Sequence changes in a minibinder against holo-[acyl-carrier-protein] synthase

The target is holo-[acyl-carrier-protein] synthase from Actinomycetota.

Target sequence: MNIRTGIDAVDLPRFRLALQRTPQMSRRLFTDDEVQSVAGRPESLAARFCVKEATMKLLGVGLGAVRFQEIETLRLASGAPVLRLSGTAARLARDCGCVEFALSLTHTKLLAIAHVVALIEG

Starting binder sequence: QIGEDEELDEEQAQLGAEYLEERYGDFLEFLEEEFAEDGFTPQVKANFVQNIDPDFLDWLREQ

This is the structural model for those sequences.
């Protein structure tokens, strides 16, 4: 059993402003389910952007290897975040031997951060 | 053929960088700071746009 991790952080005021200046970017980075789950709040979307980046780092792939919408952060009924992978992201995770994911994300007025951990079988 | 290797050559990377600037230029300033440590080269820009824009590879094929 091995562990892999990824972490990412973004400047929240800059992310908010950039998203406001490029309104179509939200629909390129996030699924409708993701946007709905946080009612479009920029700080929550910034944290989800961090999850996508952290997950790509965990999988050991660079930009272009998977689509951002294939790495989703959704909410359980309890309100806890859960990672949902699809498409190429899901295939890469299976190829890596990922059997379980845990994630945590938070933000301040200035910073959004996400940490993703995977348990690797084999 | 672009998706076969999932890597872009130098010419394709330059086209991807131009695509990103033309269609997402206002977001580009944020991206340059977020990826500054790794260098925001044409290759990185093209990888990002391939990642987020489902129409990019079809557009690239027509270039």

All structures and effects on binding described here come from a predictive model, and none has been measured in a laboratory.

Step 1 makes the change F27V in the binder's first helix, where Phe27 rests against target Ala18, Leu19, Thr22 and Met25. The calculation strongly disfavors it. No reliable complex is predicted, probably because the short, branched valine cannot fill this largely nonpolar patch.

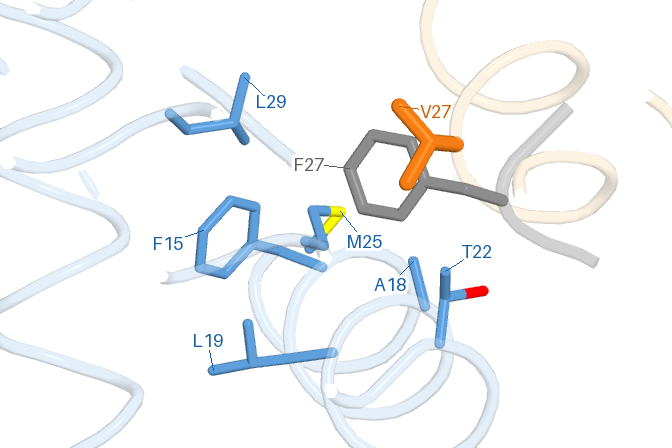
F27V, with the old side chain in gray, the new one in orange, and target residues including Ala18, Leu19, Thr22 and Met25 in blue. Each close-up shows one of several predicted models, with close polar atoms joined by dashes; the text counts only contacts that most of the models share.

Step 2, D53A, replaces a binder loop aspartate that forms a salt bridge with target Arg28. It is strongly disfavored, and the binder can no longer be placed with confidence. The charge pair may help anchor the starting design.

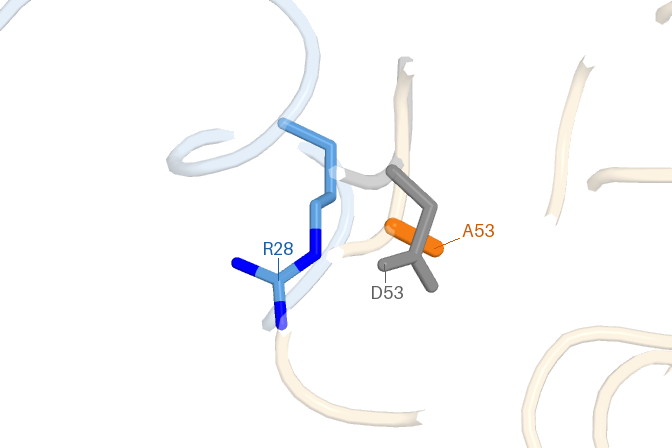
D53A beside target Arg28.

Step 3 combines E34R and Q50R. Binder Glu34 only grazes target Ala9 and Val10, as Gln50 does target Gly64 and Arg67. The pair is favored and becomes the parent sequence for further changes. Arg34 forms a salt bridge with target Asp8, hydrogen bonds to the Ala9 backbone and lies against Phe49, while binder Arg50 remains peripheral. The contacts point to Arg34 as the likelier contributor, but neither change is tested alone.

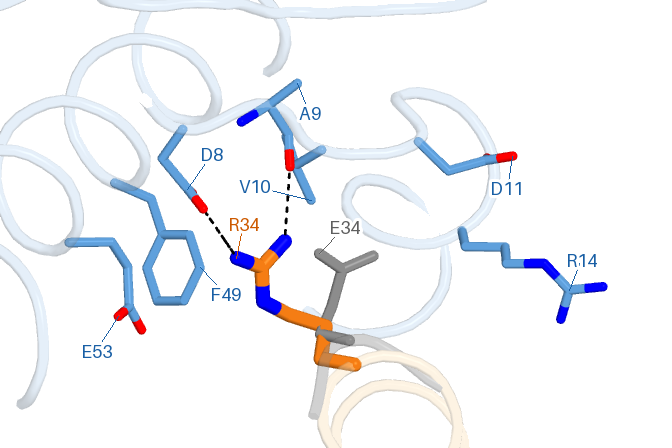
E34R with target Asp8, Ala9, Val10 and Phe49.

Step 4 pairs R23N with N51F. Binder Arg23 makes a backbone hydrogen bond to target Gln24, while Asn51, in the second helix, touches target Leu63 and Phe68 and bonds to the backbone of Gly64 and Phe68. The calculation disfavors the pair. Asn23 keeps its bond, and Phe51 spreads along the target loop from Gly64 to Arg67. That loop's exposed backbone may suit an amide better than a ring, although the two changes cannot be separated.

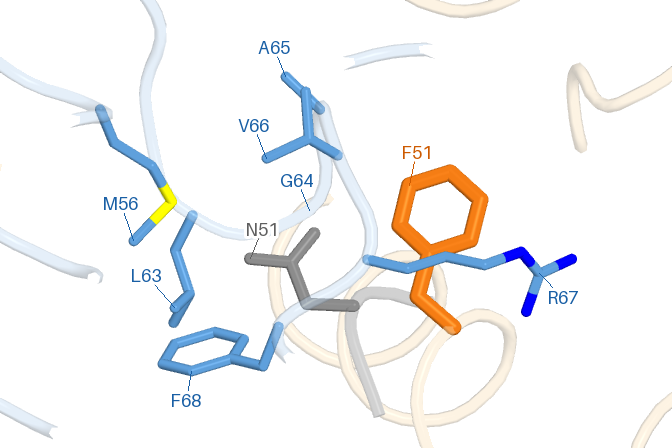
N51F along target residues Leu63 to Phe68.

In step 5, E33Y alters a first-helix glutamate that forms a salt bridge with target Arg14 but lies near the like-charged target Asp11. The calculation is essentially indifferent, and the parent sequence stays. Tyr33 still leans on Arg14, and relief of the repulsion may offset the lost charge pair.

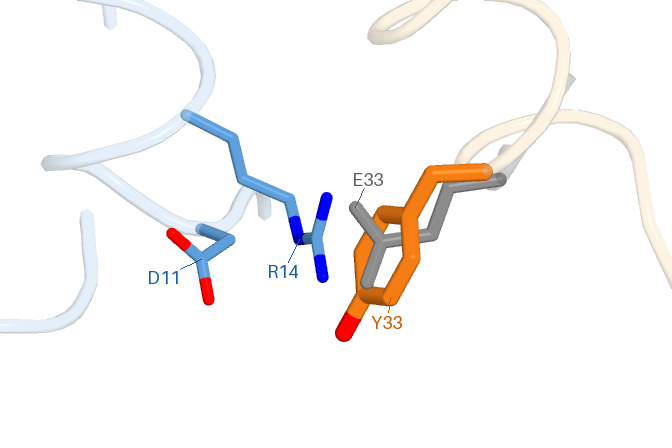
E33Y near target Asp11 and Arg14.

Step 6 introduces F30D and V44L. Binder Phe30 sits among target Val10, Arg14, Phe15, Ala18 and Phe49, whereas Val44 just reaches target Leu63. This variant is strongly disfavored and yields no dependable binding geometry. Placing a carboxylate in a hydrophobic pocket is the more plausible cause, though Leu44 could contribute.

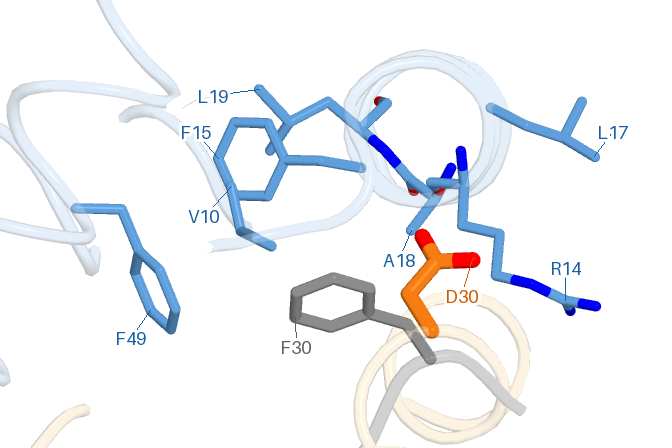
F30D overlaid on the parent pose, with target Val10, Arg14, Phe15, Ala18 and Phe49.

Step 7 makes F40L in the loop between the binder's helices, where Phe40 has no consistent target contact. The change is favored by the calculation and is carried forward. Leu40 and binder Val44 now both meet target Leu63, while binder Asn47 and Asn51 leave it, and Phe27 gains target Leu19 and Leu29. The smaller aliphatic side chain may let the nonpolar surfaces settle together more closely.

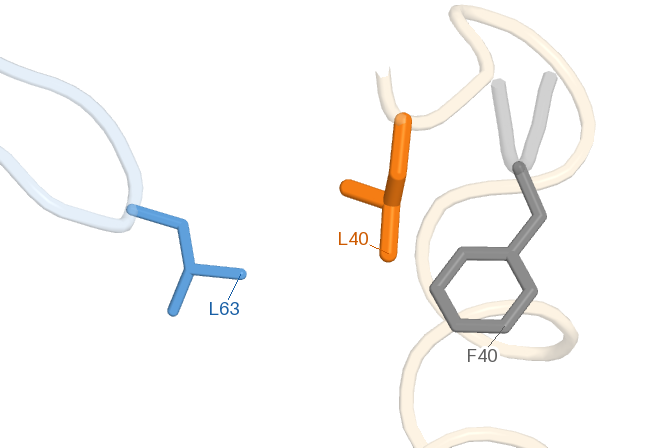
F40L beside target Leu63.

Step 8, E4F, lies near the binder's amino terminus, where Glu4 brushes target Arg67. It is disfavored. Phe4 lies against Arg67, but binder Leu40 loses target Leu63 and binder Phe48 loses target Leu29, suggesting that a peripheral contact comes at the expense of central ones.

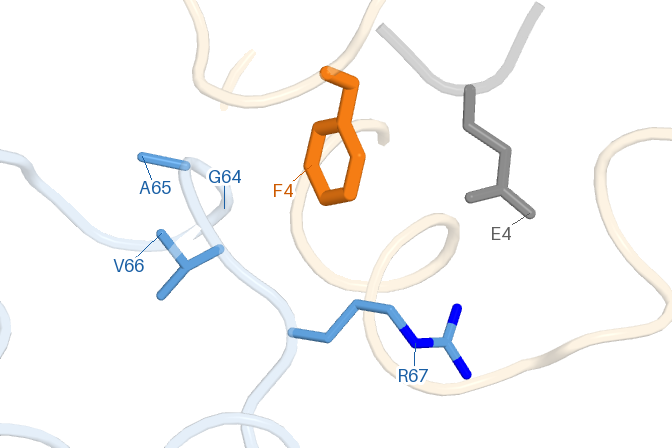
E4F near target Gly64 to Arg67, with the old binder overlaid on the new pose.

Step 9 applies E33F to the binder glutamate paired with target Arg14. The calculation disfavors the change. Phe33 contacts Arg14 without a salt bridge, and binder Leu40 separates from target Leu63. Tyrosine's earlier tolerance could reflect its polar hydroxyl or the different parent sequence.

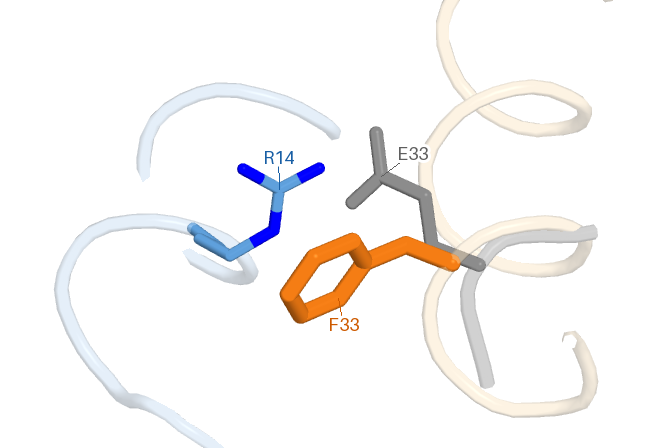
E33F beside target Arg14.

In step 10, F48V replaces a second-helix ring that contacts target Leu29, Leu63 and Phe68. This change is disfavored. Of those partners Val48 retains only Leu63, and binder Tyr24 and Phe27 also shed contacts. A large side chain appears necessary to span the gap between the target's helix and loop.

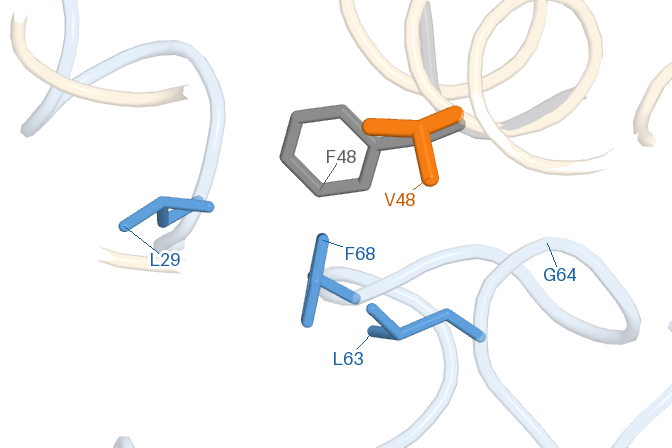
F48V among target Leu29, Leu63 and Phe68.

Step 11 makes V44R, at a second-helix valine that rests on target Leu63. The calculation disfavors it. Arg44 only skims target Gly62 and Leu63, presumably because a long, charged side chain is a poor match for the leucine's nonpolar surface.

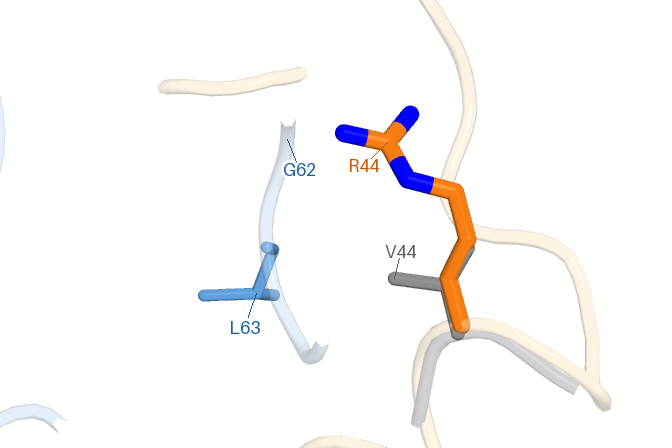
V44R near target Gly62 and Leu63.

Step 12 combines Y24I and R50V. Binder Tyr24 lies against target Thr22, Gln24, Met25 and Arg28 and hydrogen bonds to that arginine, while Arg50 makes a backbone hydrogen bond to target Arg67. The combination is strongly disfavored, with no trustworthy arrangement of the two chains. Loss of the tyrosine's ring and hydroxyl is a likely cause, but this step does not isolate it.

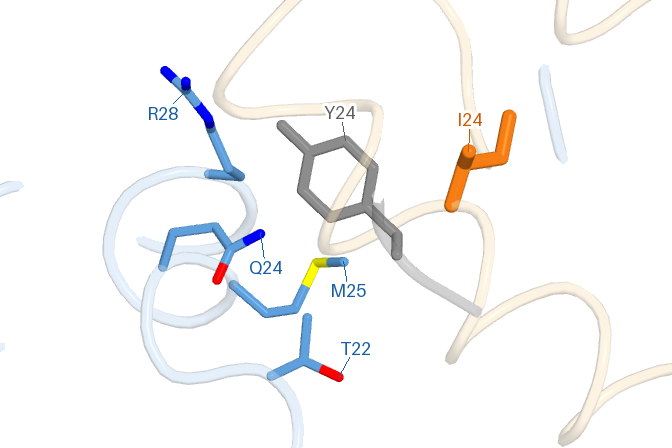
Y24I overlaid on the parent pose, with target Thr22, Gln24, Met25 and Arg28.

Step 13, K45M, changes a second-helix lysine that has no persistent contact with the target. The calculation strongly disfavors it. Met45 also stays clear of the target, and although binder Leu40 loses target Leu63, the contacts do not explain so large an effect.

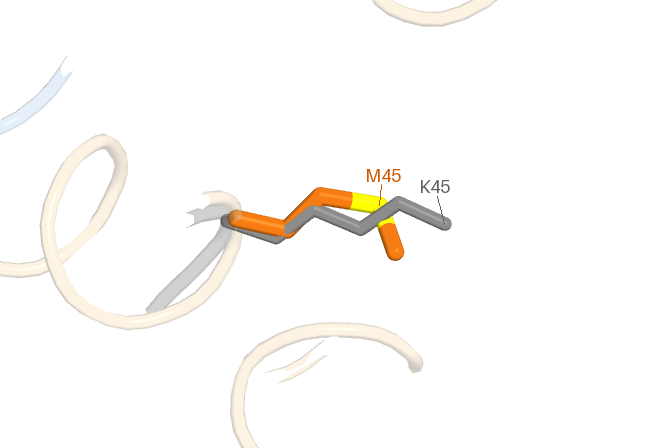
K45M, with no target residue close enough to be drawn.

Step 14 joins R23L with F27Y. Binder Arg23 has its backbone bond to target Gln24, and Phe27 nestles among target Ala18, Leu19, Thr22, Met25 and Leu29. The pair is disfavored. Leu23 loses the bond, Tyr27 loses target Leu19, and binder Tyr24, Leu40 and Phe48 give up some packing, although binder Glu29 gains a salt bridge to target Arg21. A hydroxyl may fit the nonpolar patch poorly, but either change could be responsible.

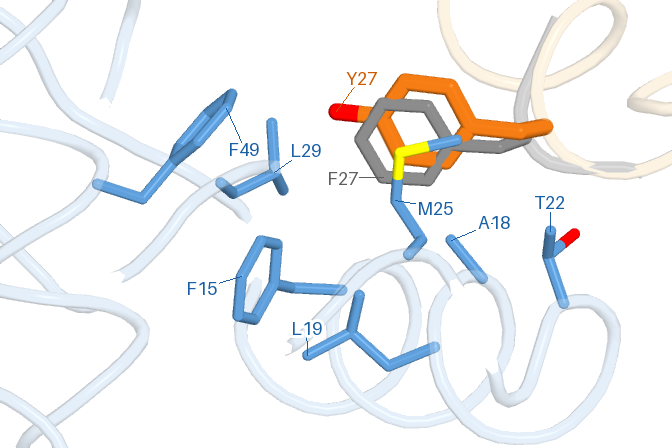
F27Y among target Ala18, Leu19, Thr22, Met25 and Leu29.

Step 15 makes E33W, again replacing the binder's salt-bridge partner for target Arg14. It is strongly disfavored by the calculation. Trp33 covers target Asp11 and Arg14, while binder Phe30 loses target Val10 and binder Leu40 loses target Leu63. Besides removing the charge, the bulky indole may disturb how the binder sits.

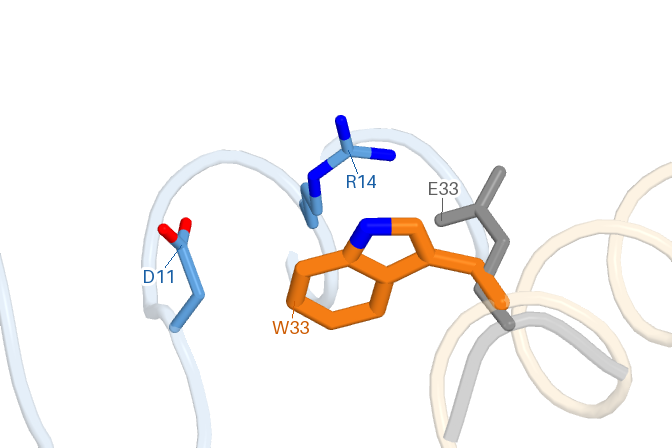
E33W near target Asp11 and Arg14.

In step 16, N51Q lengthens a binder amide that touches target Val66 and Arg67 and hydrogen bonds to the backbone of Gly64 and Val66. The calculation disfavors the change. Gln51 stays against the loop but loses both of these bonds, suggesting that the extra methylene carries the amide out of position.

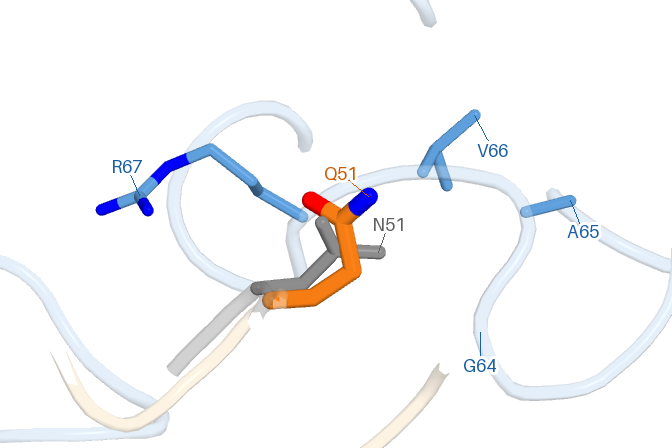
N51Q along target Gly64, Ala65, Val66 and Arg67.

Step 17, F35Y, adds a hydroxyl to a first-helix ring that contacts target Leu63. It is favored and enters the parent sequence. Tyr35 keeps that contact and hydrogen bonds to target Glu53, which also gains a salt bridge from binder Arg34. The benefit probably comes from adding polar partners for this carboxylate while preserving the packing.

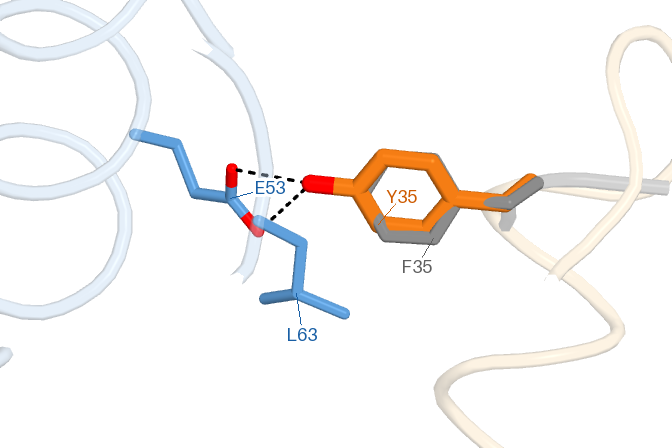
F35Y with target Glu53 and Leu63.

Step 18 makes I52D in the second helix, where Ile52 lies against target Met25 and Arg28. The change is strongly disfavored. Asp52 makes a backbone hydrogen bond to Arg28 but no salt bridge, and the packing disappears. This site seems to need nonpolar bulk despite the nearby positive charge.

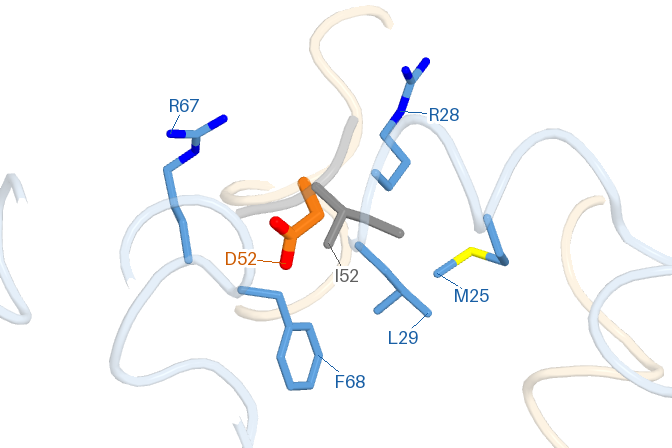
I52D near target Met25, Arg28, Leu29 and Phe68.

Step 19, Y24S, shortens the binder tyrosine that spans target Thr22, Gln24, Met25 and Arg28. The calculation strongly disfavors it. Ser24 hardly reaches Thr22 and Met25 and makes no bond to Arg28, implying that a hydroxyl is of little use here without the ring that positions it.

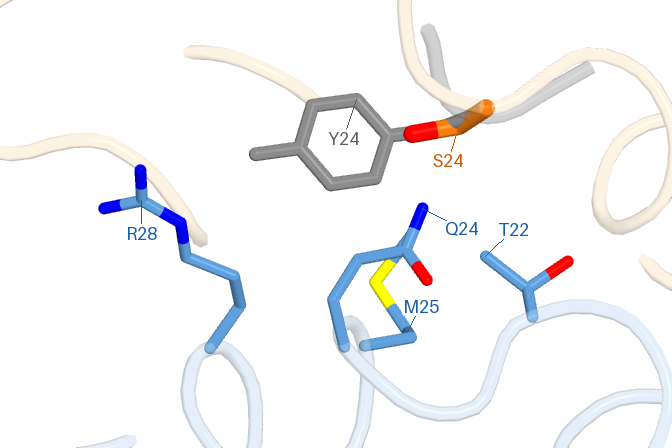
Y24S with target Thr22, Gln24, Met25 and Arg28.

The best design overall is the parent sequence from step 17, carrying E34R, F35Y, F40L and Q50R. It is strongly favored over the starting binder, and its interface is predicted with confidence.

Final binder sequence: QIGEDEELDEEQAQLGAEYLEERYGDFLEFLEERYAEDGLTPQVKANFVRNIDPDFLDWLREQ

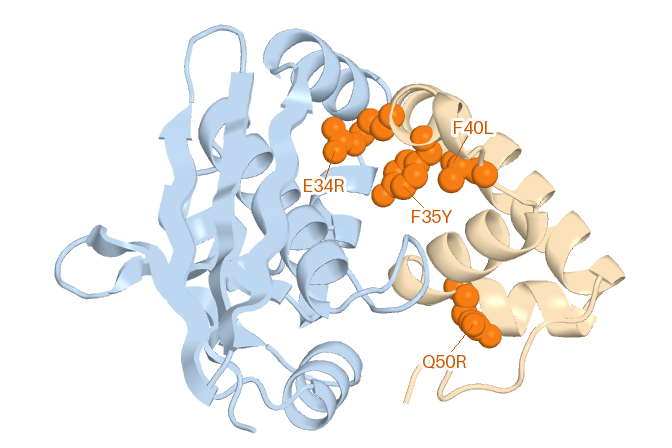
The final complex, with the target in pale blue, the binder in pale orange and the side chains that differ from the start as orange spheres.

For this target, the predictions favor an aromatic core on the binder: Phe27 and Phe30 on the nonpolar surface around target Phe15, Ala18 and Met25, Tyr24 reaching target Arg28, and Phe48 spanning target Leu29, Leu63 and Phe68. Aliphatic side chains complete it, with Leu40 and Val44 on target Leu63 and Ile52 on target Met25. Around this core, the preferred design has Arg34 and Tyr35 facing the target's acidic Asp8 and Glu53, Asn51 bonding to the target loop's backbone, and Glu33 paired with target Arg14, although tyrosine is tolerated there in an earlier parent sequence. Binder Lys45 and Asp53 are also worth keeping, even though neither has a steady target contact in the final model. The predictions argue against shrinking the core rings, putting charges at nonpolar positions, enlarging Asn51, placing phenylalanine or tryptophan at position 33, and adding peripheral contacts at the cost of central packing.